# Mutating a nanobody against a TetR-type protein

The target is an HTH tetR-type domain-containing protein from Micrococcales.

Target sequence: MARLPIAVRRLEILEGAMLALKERGLADLRIKDIADASGASTATIHYHFSDLGELLLSVHDLATDRFARARVDLVATEPDAREKLRLLAATGLPVDEHDALVSALYELHSLHRKYPTHKRLVKLLFDQQVDLYAAVFEIGVAQGHFTLTRPARDLAALAVALEDAFGLHITSESGSITVPSAQRLLGVFLAEATGCDIEVAP

Starting nanobody, numbered sequentially along the chain: QVQLQESGGGLVQPGGSLRLSCAASGSVSSIYPMGWYRQPPGKQREWVATIRRTGKIRYADSVKGRFAISRDNAKNTVYLQMNDLKPEDTAVYYCNAGGPYDTSWGQGTQVTVSS

Predicted complex (target, then binder):
């Protein structure tokens, strides 16, 4: 049978690492856990990554890119800013409490204190999401649909802050915030921010 | 990842009808709406119709009243019934669906409306 291309195998390892991070948490994560979750041997993992630190940076980079790129692409498919905003808000929350990509982003966030490379990714993701919300708010003003109660960038920063806080509670399975309750509360904020009722749901 | 397969395109005279199908396989997300888009010759891809998991449907003004989107959840398939076709409906039609971290497009199916 043909061997998987190097890039495909590397990606499988990174996806397995997201699952292992969700299950173990960052403090308890070992290369063996990633091997088990990805189906790769520890030798194969070491072939692709010098150490766990390089692997975790690659996971952080992948998760950041996927989260940001998918939202940009989805928003671009919709011409109406009210629908752009609905889709943006809905995709800013975890799919459910088992969302491995969002969980990985929260777990890896703690590395920013010691590692400038992780700190840069944390800043990049936040800035990208604020920019996207701000653009959608301004498009909606230009289309005549939104009347903003505050500057677009301030509302965008608040929206991202709500997503981040809600996502943390959802993925930690605290029970205080569920996906439906986060959707409703984010919708309340967006309605007050824009003067438009926004049904935050898929 | 979601894989999408469109079918049902073809050549039809003005006023005719076609029914497009889009079968989804893999990890189909119920979070996102499924939709049809089209790319007319020499133009950018444009939105046609969307159906949400809740059943809510939206149409582009240019096709409202002539096209009907529907879905069969048991088959993970979305349909676009296109009636009263006009030459300006000529395009490659694409299905879109996916999860929150990956947006999937089909390969497209050609619809040509010509006398």
């Amino acid at each position: 049978m043909a061997r998987l291309p190097i890039a495909v195998r590397r990606l499988e390892i990174l996806e397995g690492a997201m699952l292992a991070l969700k299950e173990r948490g960052l403090a308890d994560l070992r290369i063996k856990d990633i091997a088990d979750a990805s189906g790769a041997s520890t030798a194969t993992i070491h072939y692709h990554f010098s150490d766990l630190g390089e692997l975790l940076l690659s996971v952080h980079d992948l998760a950041t890119d996927r989260f940001a790129r998918a939202r940009v692409d989805l928003v671009a498919t919709e011409p109406d800013a009210r629908e752009k905003l609905r889709l943006l808000a809905a995709t800013g929350l975890p799919v459910d409490e088992h969302d491995a990509l969002v969980s990985a982003l929260y777990e890896l966030h703690s590395l920013h204190r010691k590692y400038p490379t992780h700190k840069r990714l944390v800043k990049l993701l936040f800035d990208q999401q604020v920019d996207l919300y701000a653009a959608v708010f301004e498009i909606g003003v230009a289309q005549g649909h939104f009347t903003l109660t505050r500057p677009a960038r301030d509302l965008a920063a608040l929206a991202v802050a709500l997503e981040d806080a809600f996502g943390l509670h959802i993925t930690s399975e605290s029970g205080s915030i569920t996906v439906p309750s986060a959707q409703r509360l984010l919708g309340v904020f967006l309605a007050e921010a824009t003067g438009c009722d926004i049904e935050v749901a898929p | 990842q979601v894989q999408l397969q469109e079918s049902g395109g073809g050549l039809v005279q003005p006023g005719g009808s076609l029914r497009l199908s889009c079968a989804a396989s893999g990890s189909v997300s119920s979070i996102y709406p499924m939709g049809w888009y089209r790319q007319p010759p020499g133009k950018q891809r444009e939105w046609v119709a969307t159906i949400r998991r809740t059943g809510k449907i939206r149409y582009a003004d240019s096709v409202k009243g002539r096209f009907a989107i529907s879905r069969d959840n048991a088959k993970n398939t979305v349909y676009l019934q296109m009636n009263d076709l006009k030459p300006e409906d000529t395009a490659v039609y694409y299905c879109n669906a996916g999860g929150p971290y990956d947006t999937s497009w089909g390969q497209g199916t050609q619809v040509t409306v010509s006398s």

Every structure and outcome here is a computed prediction, and nothing has been measured.

## Step 1: P100->S

The nanobody's P100, in CDR3, packs against target V95. P100->S is predicted to be severely damaging, leaving no reliable binding pose. Serine is small, polar and more flexible, so it may give up both nonpolar contact and loop rigidity.

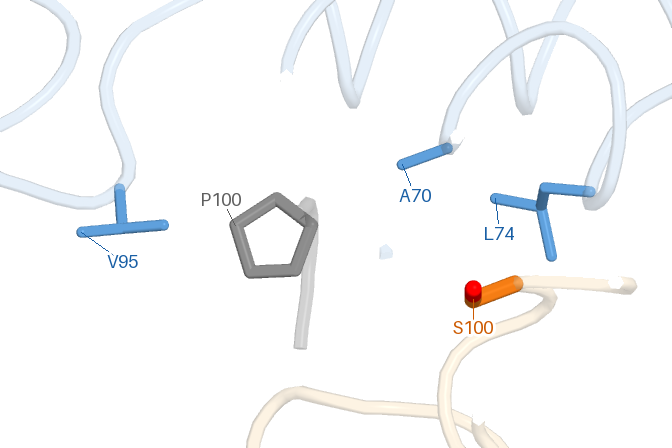
P100->S overlaid on the earlier pose near A70, L74 and V95, with the old side chain gray, the new one orange and target residues blue. Dashes in these pictures mark polar contacts in a single prediction; only those that persist from model to model count as bonds in the text.

## Step 2: S30->G and I31->R

Neither of these CDR1 residues touches the target consistently. The pair ranks far worse, and the nanobody cannot be placed with confidence. Lost contacts cannot explain this, though added flexibility or charge might disturb the loop.

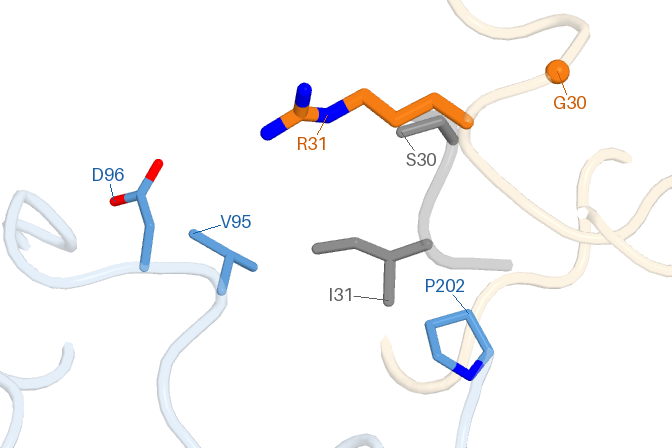
S30->G and I31->R overlaid on the earlier pose, with target V95, D96 and P202.

## Step 3: R53->S

R53, in CDR2, has no stable partner on the target. Serine here is expected to reduce affinity sharply. No dependable pose emerges, for reasons the contacts do not reveal.

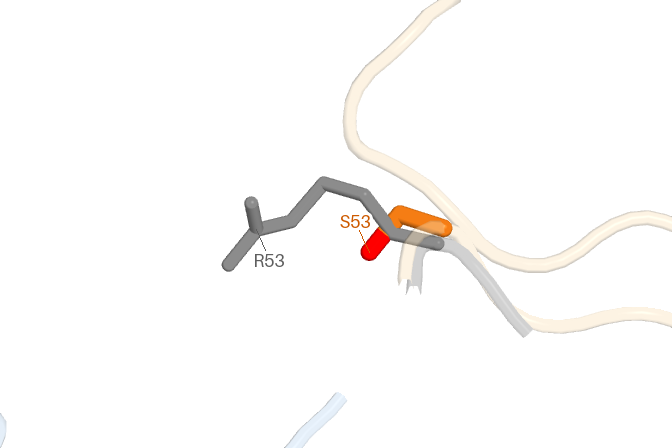
R53->S overlaid on the earlier pose, with no target residue close enough to draw.

## Step 4: P100->H and D102->E

In CDR3, P100 rests on target V95 and D102 grazes target A70. Together the mutations are predicted to be advantageous, and this design becomes the incumbent.

H100 hydrogen-bonds to the backbone of target T91 and L93 and packs against T91 and V95, while E102 still only grazes A70. Nanobody Y101 gains contact with target R66, and nanobody R52 trades a backbone hydrogen bond to target P202 for a salt bridge with E83. Histidine's ring, able both to pack and to hydrogen-bond, is a plausible cause, but neither mutation is tested alone.

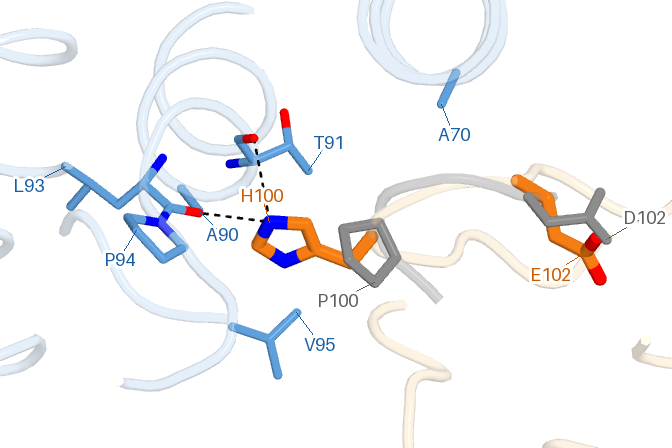
P100->H and D102->E with target A70, T91, L93 and V95.

## Step 5: G99->L

G99, in CDR3, lightly touches target L74 and T91. Leucine ranks far worse than the incumbent and yields no convincing pose. The loop may need glycine's small size or unusual backbone freedom.

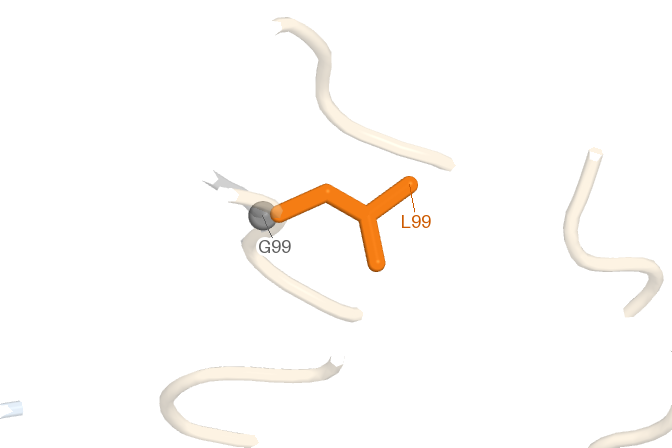
G99->L, with no target residue close enough to draw.

## Step 6: G99->M and H100->R

G99 brushes target L74 and T91, while H100 bonds to the T91 and L93 backbone and packs on T91 and V95. This combination is expected to reduce affinity.

M99 only brushes L74. R100 adds packing on target P94 and bonds to the L93 and P94 backbone, but nanobody Y101 loses target R66. The longer side chains may shift CDR3, and either could be responsible.

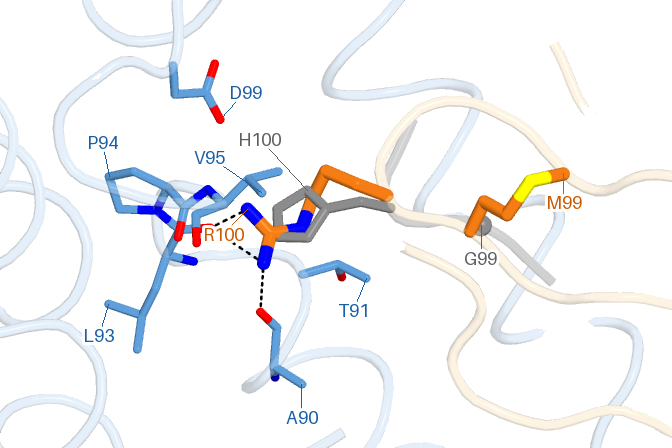
G99->M and H100->R with target T91, L93, P94 and V95.

## Step 7: H100->L and Y101->H

H100 holds the target's T91 to V95 stretch. Its neighbor Y101 packs against target R66, F67, D99 and L101 and hydrogen-bonds to D99. The double mutation is predicted to be highly damaging, with no trustworthy pose. Leucine's side chain cannot hydrogen-bond and histidine lacks tyrosine's reach, so both may contribute.

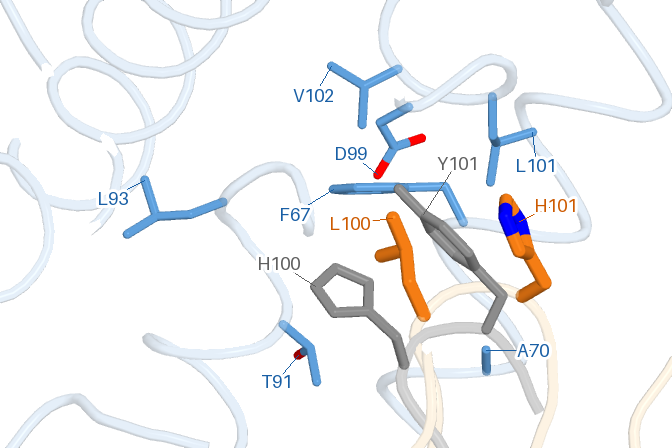
H100->L and Y101->H with target F67, T91, L93, D99 and L101.

## Step 8: R58->S and H100->R

R58, in CDR2, forms a salt bridge with target E78, and H100 contacts target T91, L93 and V95. The variant ranks worse.

S58 makes no lasting contact, while R100 keeps histidine's hydrogen bonds and adds packing on P94. Nanobody R52 turns toward target E78 and E83, leaving R86 and E199, and nanobody R53 meets target P202. Disrupted charge pairing may be the cost, although R100 appears in step 6 too and cannot be cleared.

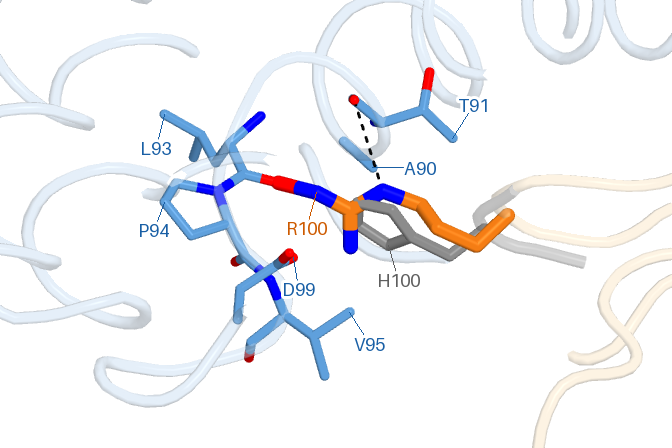
H100->R with target T91, L93, P94 and V95.

## Step 9: Y32->L

Y32, in CDR1, lies against target T91 and P202. A large loss of affinity is expected with leucine, and no credible pose remains. Aromatic rings stack well on proline, which a branched side chain may fail to imitate.

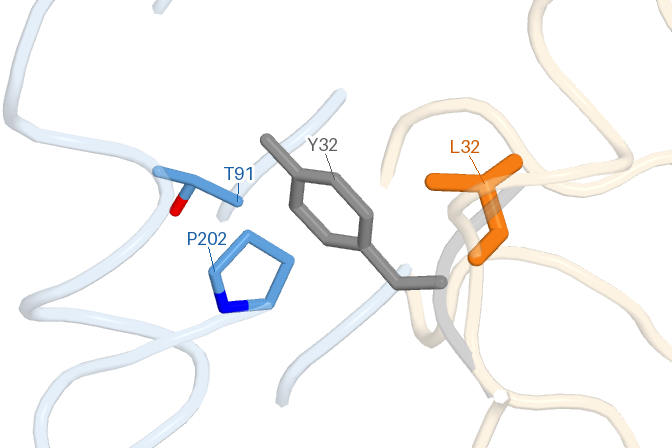
Y32->L overlaid on the earlier pose, with target T91 and P202.

## Step 10: Y32->L and R52->Y

Y32 contacts target T91 and P202. R52, in CDR2, forms salt bridges with target E83 and E199 and packs against R86 despite their like charges. The pair ranks far worse, without a settled pose. Tyrosine cannot form those salt bridges, but Y32->L already has this effect alone, so little is learned about position 52.

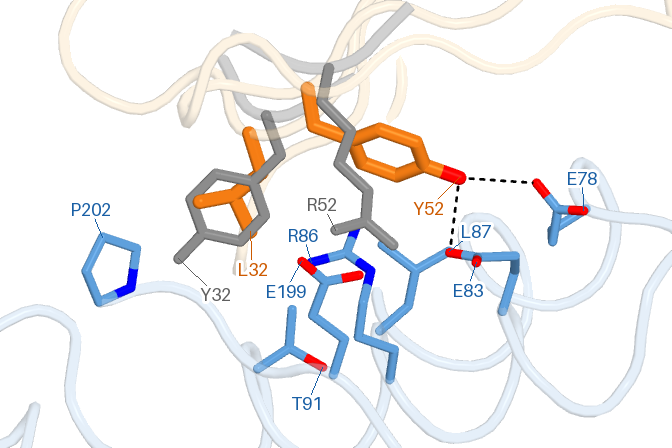
Y32->L and R52->Y with target E83, R86, T91, E199 and P202.

## Step 11: T54->N

T54, in CDR2, makes no persistent target contact. Asparagine is expected to enhance affinity, so T54->N joins H100 and E102 in the incumbent.

N54 just reaches target E199. Nanobody R52 regains its hydrogen bond to the P202 backbone and gives up the E83 salt bridge. The benefit may be indirect, with asparagine settling the loop against the end of the target chain.

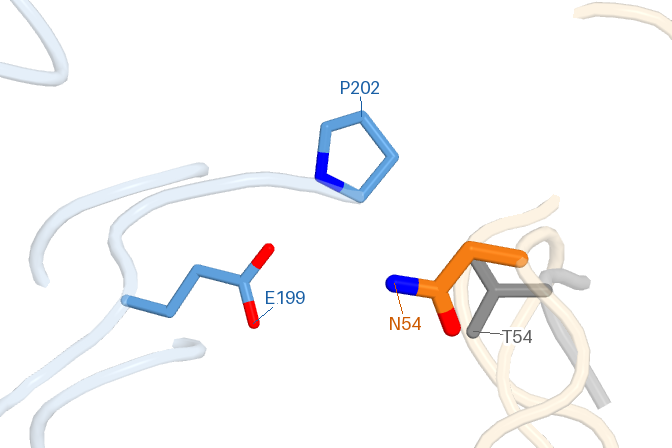
T54->N with target E199 and P202.

## Step 12: G99->L

This mutation returns, now alongside N54, again replacing a glycine that skims target L74 and T91. It ranks worse, though less drastically than before. L99 finds no steady partner, and nanobody R52 loses its bond to target P202. The added bulk seems to unsettle the fit without supplying useful packing.

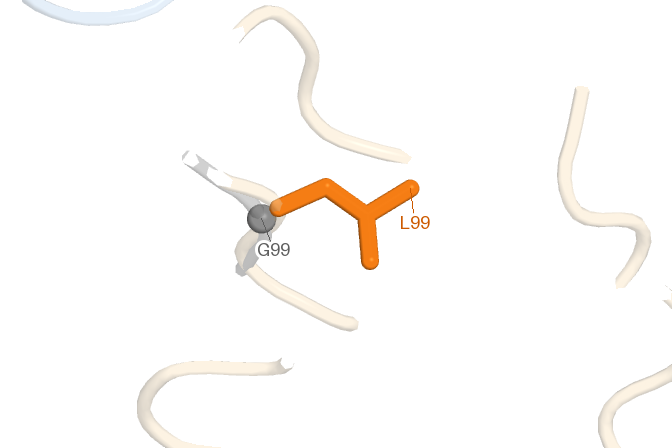
G99->L, with no target residue near enough to show.

## Step 13: R52->S

R52 now pairs with target E199, packs on R86 and hydrogen-bonds to the A201 and P202 backbone. Serine is predicted to be very damaging, and no clear pose survives. It probably lacks both the length and the charge to span these partners.

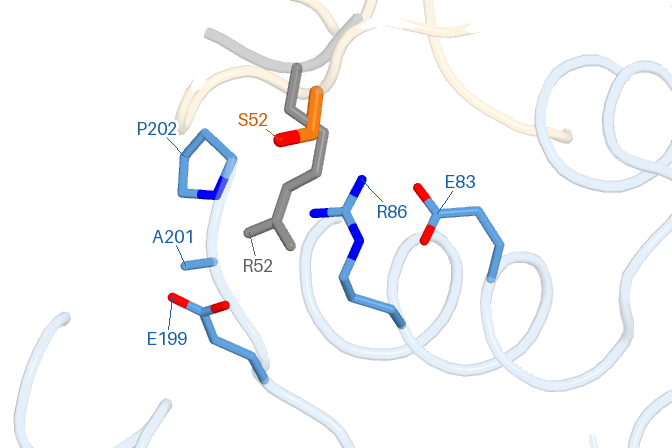
R52->S overlaid on the earlier pose, with target R86, E199, A201 and P202.

## Step 14: Y32->R

Y32 still sits against target T91 and P202. With arginine there, the design ranks far worse. R32 keeps the P202 contact but not T91. Since leucine also fares badly, tyrosine's flat ring may matter more than merely reaching the proline.

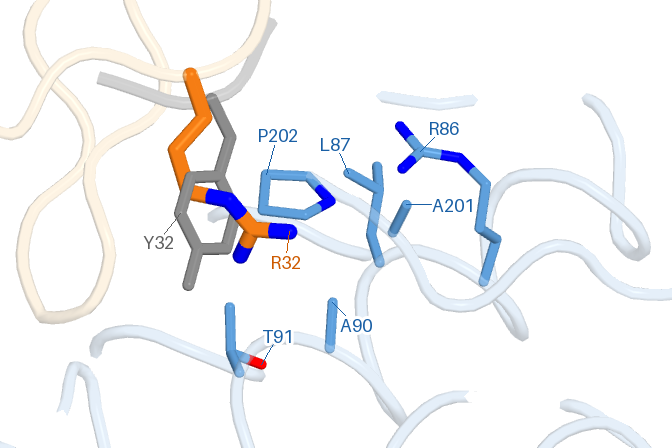
Y32->R with target R86, T91 and P202.

## Step 15: R52->E and Y101->N

R52 engages target R86, E199, A201 and P202, while Y101 contacts target R66, F67, D99 and L101. Changing both is expected to reduce affinity greatly, and the pose becomes uncertain. One mutation reverses a charge and the other removes an aromatic ring, but this step cannot separate their effects.

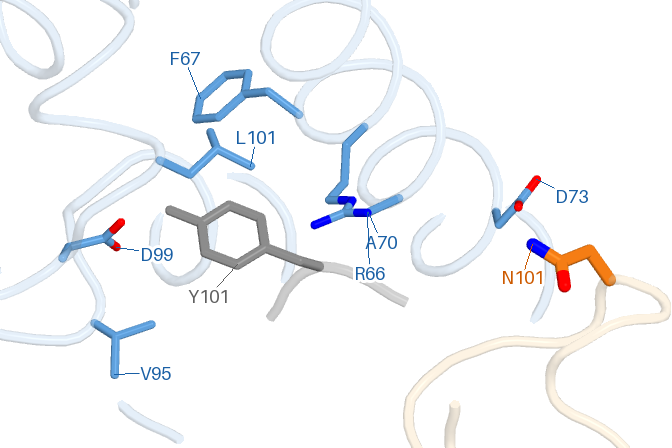
Y101->N overlaid on the earlier pose, with target R66, F67, D99 and L101.

## Step 16: R52->E

Here only R52 changes, the residue linking target R86, E199 and the A201 and P202 backbone. The mutation is predicted to be severely damaging, again without a reliable pose.

Glutamate might seem a good partner for R86, but it would repel E199 and cannot donate hydrogen bonds to the backbone. As with serine, losing arginine's reach and positive charge is the likely problem. This mutation alone could account for step 15.

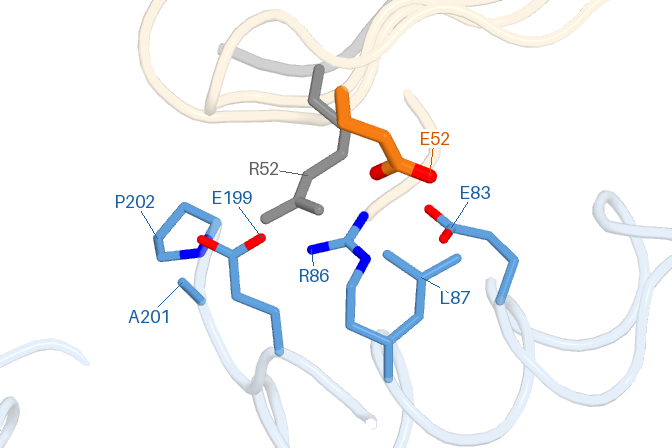
R52->E overlaid on the earlier pose, with target E83, R86, E199 and P202.

## Step 17: P33->S

P33, in CDR1, packs against target L74 and L87. Serine ranks better and is carried into the incumbent.

S33 has no steady contact. Nanobody Y101 gains target V95 but loses F67, while nanobody Y32 loses target T91 and nanobody W105 loses target T77. These contacts do not explain the improvement, though removing proline may let the loop relax.

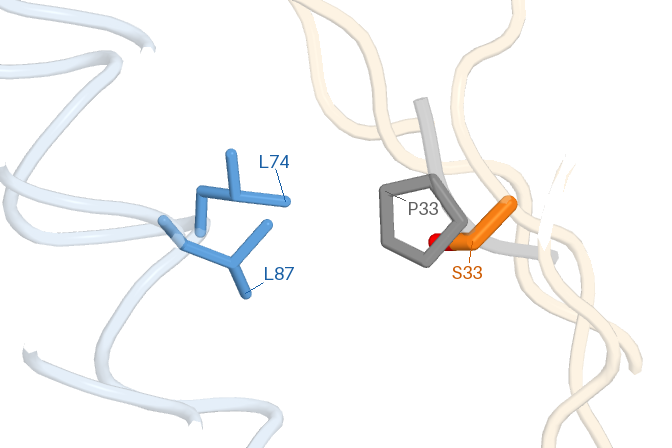
P33->S with target L74 and L87.

## Step 18: N96->S

N96, at the base of CDR3, makes only glancing contact with target T77. Serine is expected to reduce affinity steeply, leaving the pose unresolved. So light a contact hardly explains this, and asparagine may instead support the loop's shape.

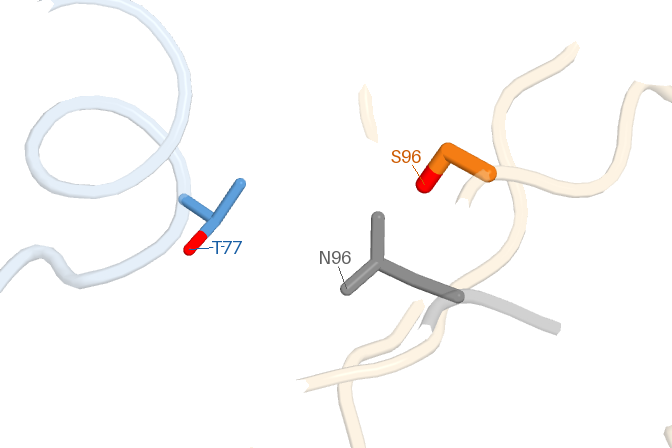
N96->S with target T77.

## What this target wants from a binder

The best design carries P33->S, T54->N, P100->H and D102->E. It ranks far better than the start and has a confidently predicted interface.

Final sequence: QVQLQESGGGLVQPGGSLRLSCAASGSVSSIYSMGWYRQPPGKQREWVATIRRNGKIRYADSVKGRFAISRDNAKNTVYLQMNDLKPEDTAVYYCNAGGHYETSWGQGTQVTVSS

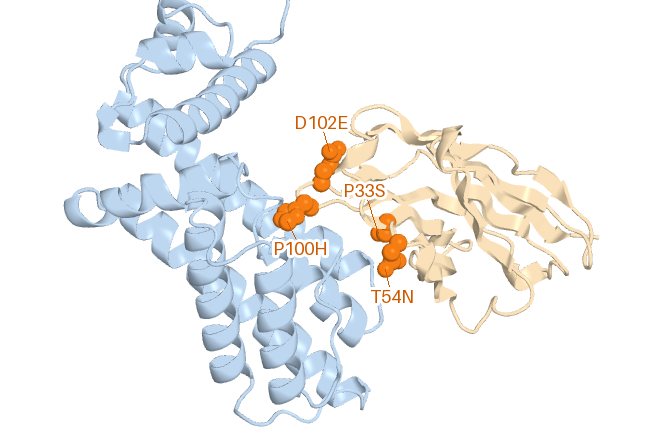
The final complex, with the target pale blue, the nanobody pale orange and mutated side chains as orange spheres.

The predictions favor arginine at nanobody position 52, reaching target E199 and the P202 backbone, and tyrosine at 32, packed on P202. In CDR3, they favor histidine at 100, bonding to the target's T91 and L93 backbone, beside a tyrosine at 101 that bonds to target D99 and packs on R66, V95 and L101. Nanobody R58 pairs with the acidic E78 and E83 of the target. Positions 58 and 101 are never mutated alone, so their requirements are less certain. Framework Y37 and W47, both untested, cover target T77 and P79.

The predictions also favor serine at nanobody position 33 and asparagine at 54, although neither makes much contact. They argue against bulk at 99, serine at 100, and replacing Y32 or R52. Even residues that scarcely meet the target deserve caution, since serine at 53 or 96 is predicted to be very damaging, as is the paired change at 30 and 31.